Student: The target is the sensor of an ECF-type sigma factor from Fluviicola.

Target sequence: MIQKLIWILLPLAFATNVFGQDDKEKEDKIEALKVGFITKELNLTTSEAEKFWPIYNEMDGKMKELRQICRKINQELRESEDKISNDDARKKLNTLFENDQKELDLKKEYSEKFIKIIGEKRSLKLLSLEHEFRRALLDRLKDRRGGEHPDKKSHGKP

Starting minibinder: MSREVIEKLKRADNRIVYLVERINDEGFSLEIERKVKGIVREVAAEPGVPRELIPFFEKVANALENADALYRALEVLAEKIEEHEEALQ

This is the structural model for those sequences.
Amino acid sequence: MIQKLIWILLPLAFATNVFGQDDKEKEDKIEALKVGFITKELNLTTSEAEKFWPIYNEMDGKMKELRQICRKINQELRESEDKISNDDARKKLNTLFENDQKELDLKKEYSEKFIKIIGEKRSLKLLSLEHEFRRALLDRLKDRRGGEHPDKKSHGKP
Amino acid sequence: MSREVIEKLKRADNRIVYLVERINDEGFSLEIERKVKGIVREVAAEPGVPRELIPFFEKVANALENADALYRALEVLAEKIEEHEEALQ
Repeated sequence: MIQKLIWILLPLAFATNVFGQDDKEKEDKIEALKVGFITKELNLTTSEAEKFWPIYNEMDGKMKELRQICRKINQELRESEDKISNDDARKKLNTLFENDQKELDLKKEYSEKFIKIIGEKRSLKLLSLEHEFRRALLDRLKDRRGGEHPDKKSHGKP
Repeated sequence: MSREVIEKLKRADNRIVYLVERINDEGFSLEIERKVKGIVREVAAEPGVPRELIPFFEKVANALENADALYRALEVLAEKIEEHEEALQ
């Protein structure tokens, strides 16, 4: 059986980092889906896409860094709330405000760059596409499971 | 693992997906986090669940405030459940 032959050959390759490979593969797949989704929704021409995507990816990387700082602070507060000093709490509060300001500044800066490539209307539409992409991913997951809403089954039975 | 356990896992995963949809629409909340972590505890307590699947459920529950990690964790969890389902056939 083909599966037995693959298994025999795979032990040498399978000694590598299987978890890291799976996570990287999923990251790449989701990024490709996101690129396809946004390209389609904005109706980007080939020329526009070549200029747009490097700038989008740069912005996205900076946004992820800012969001990570906020998540770390929120997690620390939930885990150590009773032990944090007033001075440390003020420091963390100021960091959160600074991060919010940086995020807004990035959005403003990159919106001007996007406008030069795709215009005002499509740049405005771009602001909603991350949410719409996430909804599309969830819809795809629901379709793999038959799509039935759990509230119809788990809570509404006679 | 039995088919009954697989169906319980698929139902748990589906319940989590709908709670994540609420995060996407309403934002993160401690109520939603409590519900997701409750589902993970139910899965962890189920006698027939392979212990190797539990960390994948936990990874979803620990990523609720990180959309990038969350959606990767959801895809991985779905895939791991499907792999175990296919192994039953």

All structures and binding effects discussed here are computed predictions rather than measurements.

The first round is N14W. Binder N14 hydrogen-bonds to the backbone of target E148. Is this swap a predicted improvement?

Tutor: No, it's a large step backward, so the starting design remains the parent, the one we build on. The variant has no reliable bound pose, so I can only infer that tryptophan is too bulky here.

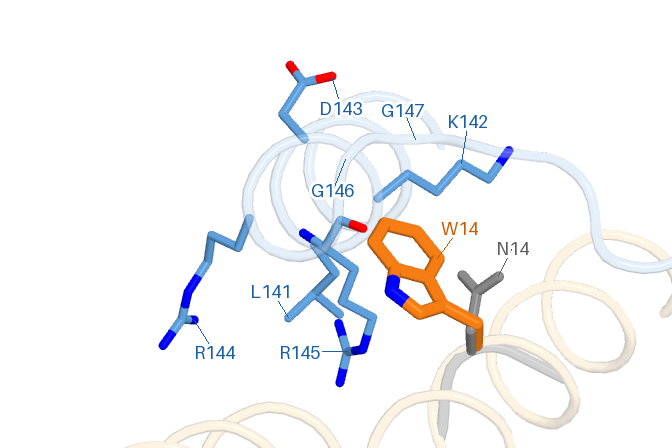
N14W overlaid on the parent's pose near target L141 through G147, with the old side chain gray, the new one orange and target residues blue. Throughout, dashed lines are the polar contacts of just the one model drawn; the discussion ignores those that don't recur across predictions.

Student: Binder E21 touches target L138 and pairs with K142, while binder E79 pairs with target K26. Is E21Y with E79Y tighter or looser?

Tutor: Far looser, by prediction, and the parent stays. No dependable pose emerges. Removing two salt bridges to lysines is a plausible cause, though neither swap is isolated.

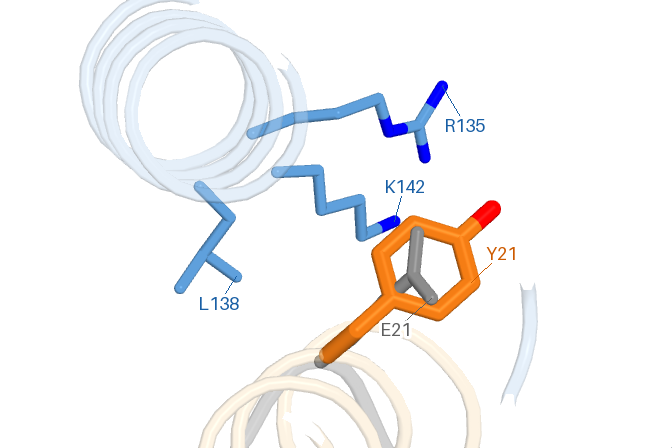
E21Y overlaid on the parent's pose, beside target R135, L138 and K142.

Student: Would you expect E79D, which shortens the acid paired with target K26, to loosen the hold?

Tutor: No, it tightens the predicted hold, and this becomes the parent. D79, on binder helix 4, forms salt bridges with both target K26 and R144. The shorter side chain probably places its charge better between them.

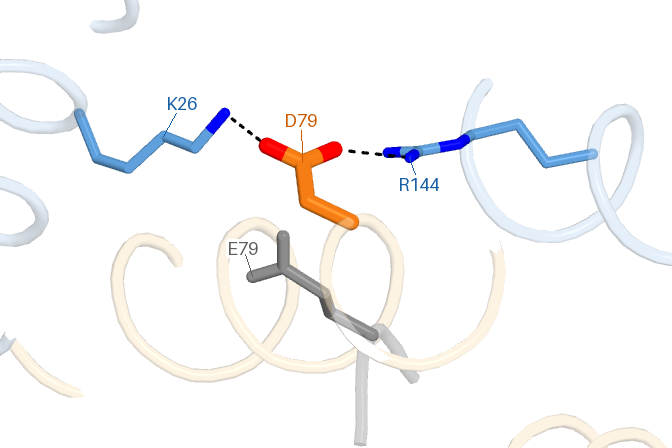
E79D with target K26 and R144.

Student: Binder Y18 rests against target K142, H149 and P150 and bonds to the H149 backbone. Binder K59 touches target F19. Is Y18P with K59R worth keeping?

Tutor: No, predicted binding declines sharply. R59 pairs with target D23, but P18 makes no lasting contact. Proline removes the aromatic ring and may distort helix 1, making it the likelier culprit.

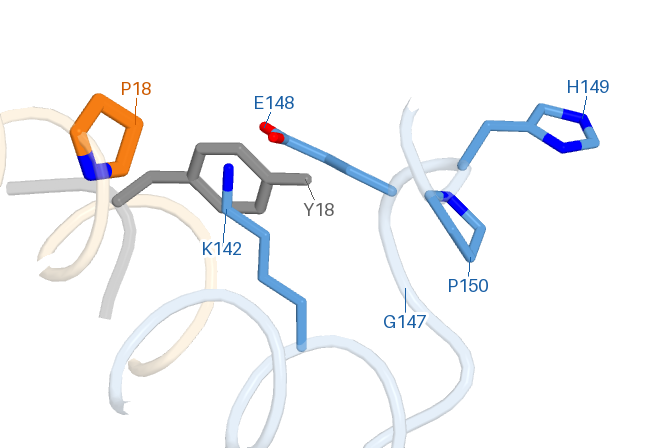
Y18P with target K142, H149 and P150.

Student: On binder helix 3, E52 has no stable contact and F56 touches target F19. Tell me whether E52S with F56N binds better or worse.

Tutor: Neither; modelled binding looks about equal, so the parent stays. Neither new residue engages the target consistently, suggesting that this contact with F19 is dispensable.

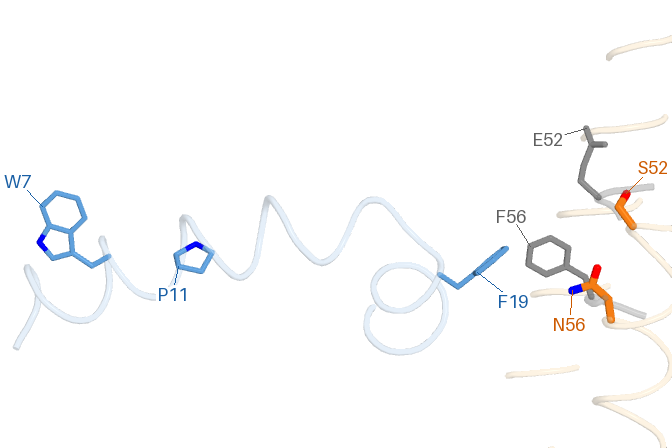
F56N and E52S with target W7, P11 and F19.

Student: Binder Y71 lies against target R134, L137 and L138, and binder Y18 still meets target K142, H149 and P150. Describe how Y18E with Y71P binds.

Tutor: Much more weakly than the parent, the prediction says, so both are dropped. E18 loses its hold, and P71 keeps only target L137. Losing both rings and putting proline in helix 4 could each contribute.

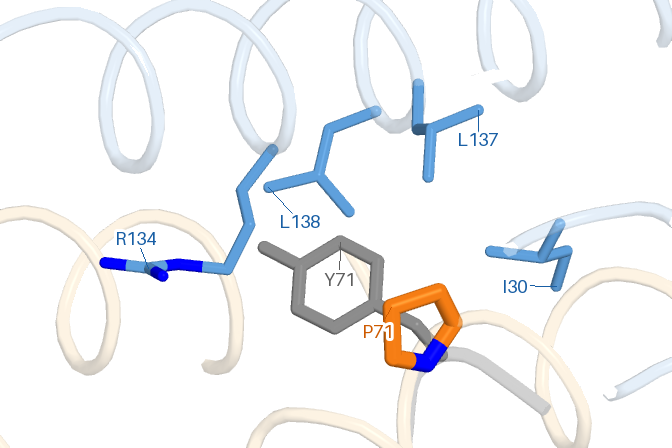
Y71P with target I30, R134, L137 and L138.

Student: Binder E75 touches target K26 and pairs with K29 and R144; binder I81 grazes target R145. Is E75Q with I81W an improvement?

Tutor: No, it's a predicted step backward, and the parent stays. Q75 touches target K26, I30 and L141 and hydrogen-bonds to R144, while W81 finds no steady partner. Glutamine may gain too little packing to repay the lost salt bridges, or tryptophan may disturb the binder itself.

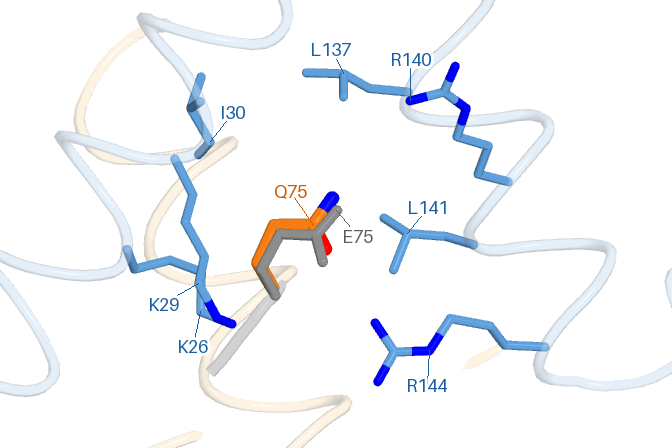
E75Q with target K26, K29, I30, L141 and R144.

Student: Binder A67 grazes target R134, and the backbone of binder A78 hydrogen-bonds to target R145. Is A67E with A78Y tighter or looser?

Tutor: Looser, as modelled, so neither carries forward. E67 pairs with target R134, and Y78 meets target R144 and R145, but binder V20 and Y71 both lose target L138. The larger side chains may push the binder off that hydrophobic patch.

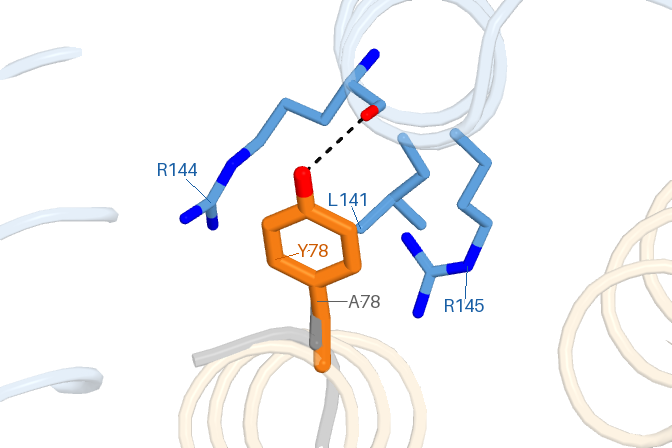
A78Y with target L141, R144 and R145.

Student: Binder F56 touches target F19. Binder R72 pairs with target D23 and lies along K26, E27 and I30. Would you expect F56R with R72V to loosen the hold?

Tutor: No, the computed hold tightens, giving a new parent. V72 touches the same residues without the salt bridge. R56 keeps target F19 and pairs with D22 and D23, and binder K59 also pairs with D23. Helix 3 may be a better home for positive charge, away from target K26, though the swaps aren't separated.

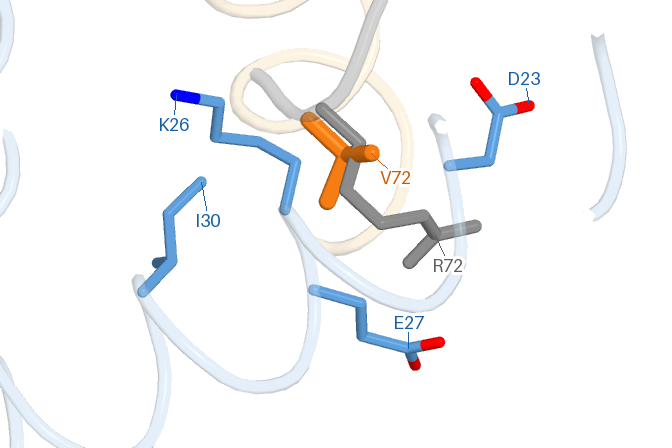
R72V with target D23, K26, E27 and I30.

Student: With binder K59 now paired with target D23, would K59N be worth keeping?

Tutor: Not especially; predicted binding barely changes, and the parent stays. N59 has no regular contact, but binder R56 may be enough to satisfy that acidic patch.

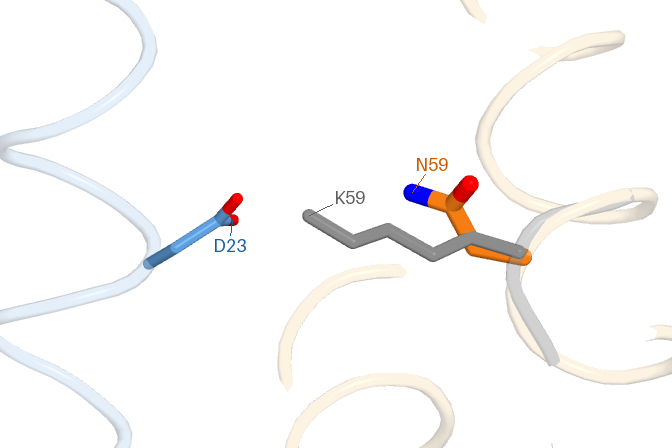
K59N with target D23.

Student: Binder K10 grazes target R145, and binder D13 forms a salt bridge with it. Does K10D with D13Y leave binding better or worse?

Tutor: Neither; it is predicted to be about equal, so we keep the parent. D10 takes over the salt bridge, while Y13 meets target L141 and R145. Losses elsewhere, including binder V20 against target L138, may offset the gains.

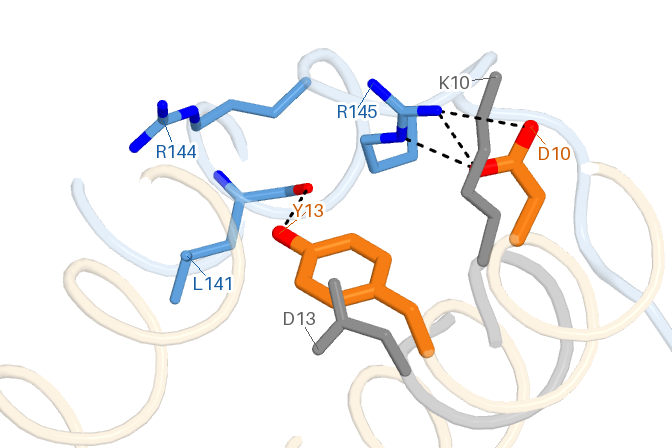
D13Y and K10D with target L141, R144 and R145.

Student: Binder D79 pairs with target K26 and R144, while binder I81 has no stable contact. How does D79P with I81V bind?

Tutor: More weakly than the parent, by prediction, so it is set aside. P79 only brushes those partners, V81 stays unengaged, and binder E75 loses target L141 and R144. Proline removes a useful charge and probably strains helix 4.

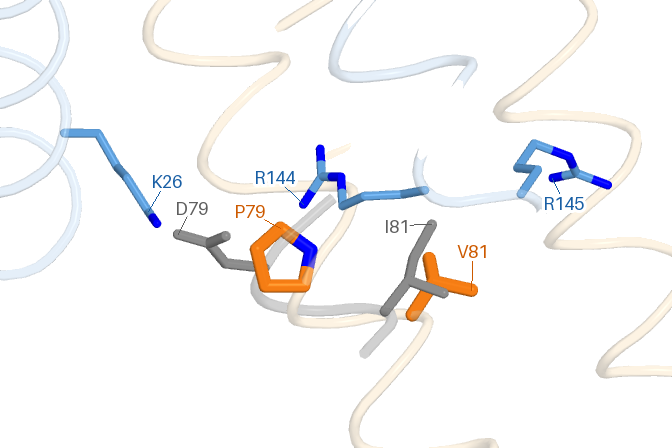
D79P and I81V with target K26, R144 and R145.

Student: Binder A78 now lightly touches target L141, R144 and R145. Is A78Q an improvement?

Tutor: No, its computed binding is on par, and alanine stays. Q78 sits against those residues, hydrogen-bonding to R144 and the L141 backbone. However, binder V20 loses target L138, so the effects may cancel.

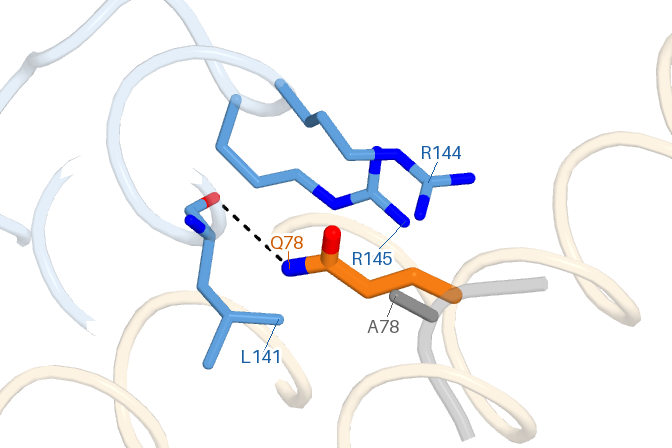
A78Q with target L141, R144 and R145.

Student: Binder N14 touches target R145 and bonds to the E148 backbone. Binder E75 touches target K26, I30 and L141 and pairs with R144. Is N14L with E75F tighter or looser?

Tutor: Tighter, as predicted, and it becomes the parent. L14 lies against target K142 and R145. F75 gives up the salt bridge but nestles among target K26, I30, L137, R140 and L141. The ring probably covers this hydrophobic patch better than glutamate or glutamine, and leucine may fit where tryptophan cannot. Neither swap earns the credit alone.

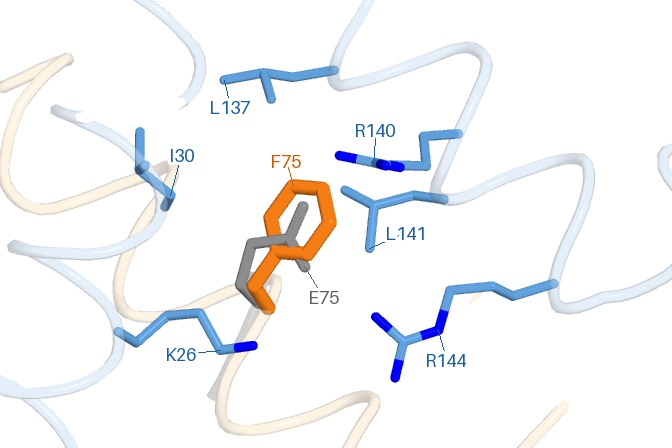
E75F with target K26, I30, L137, R140 and L141.

Student: Binder N24 hydrogen-bonds to target H131 and touches L138; binder Y71 meets target R134, L137 and L138. Would you expect N24G with Y71F to loosen the hold?

Tutor: No, the modelled hold is about the same, and the parent stays. G24 only skims target H131, while F71 keeps the ring's contacts and adds target L141. The hydroxyl and the H131 bonds may be dispensable, or gains may mask their loss.

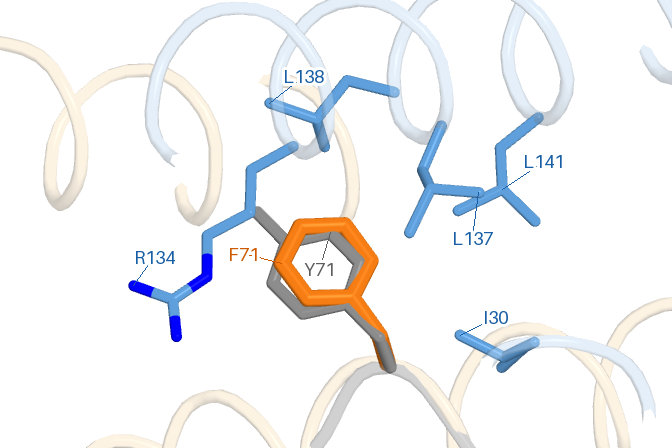
Y71F with target R134, L137, L138 and L141.

Student: Which design comes out best overall?

Tutor: The one carrying N14L, F56R, R72V, E75F and E79D, predicted to bind far better than the start, with a confidently modelled interface.

Its sequence is: MSREVIEKLKRADLRIVYLVERINDEGFSLEIERKVKGIVREVAAEPGVPRELIPRFEKVANALENADALYVALFVLADKIEEHEEALQ

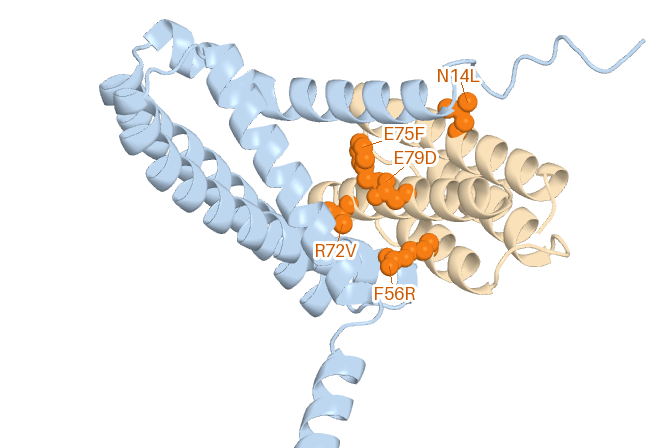
The final complex, with the target pale blue, the binder pale orange and side chains that differ from the start as orange spheres.

Student: What does this target want from a binder?

Tutor: The predictions favor a hydrophobic center on binder helices 1 and 4. Binder V17, V20, L74 and aromatic rings at 71 and 75 together cover target I30, L137, L138 and L141, while binder L14 and Y18 lie against target K142.

Around that center, they favor complementary charges: aspartate at binder 79 between target K26 and R144, acids at binder 13 and 21 facing target R145 and K142, and arginine at binder 56 near target D23, accompanied by a compact valine at binder 72.

They argue against tryptophan at binder 14 and, less directly because those swaps come in pairs, against proline in the contacting helices, tyrosines replacing the acids at 21 and 79, and added bulk that gains edge contacts at the expense of packing against target L138.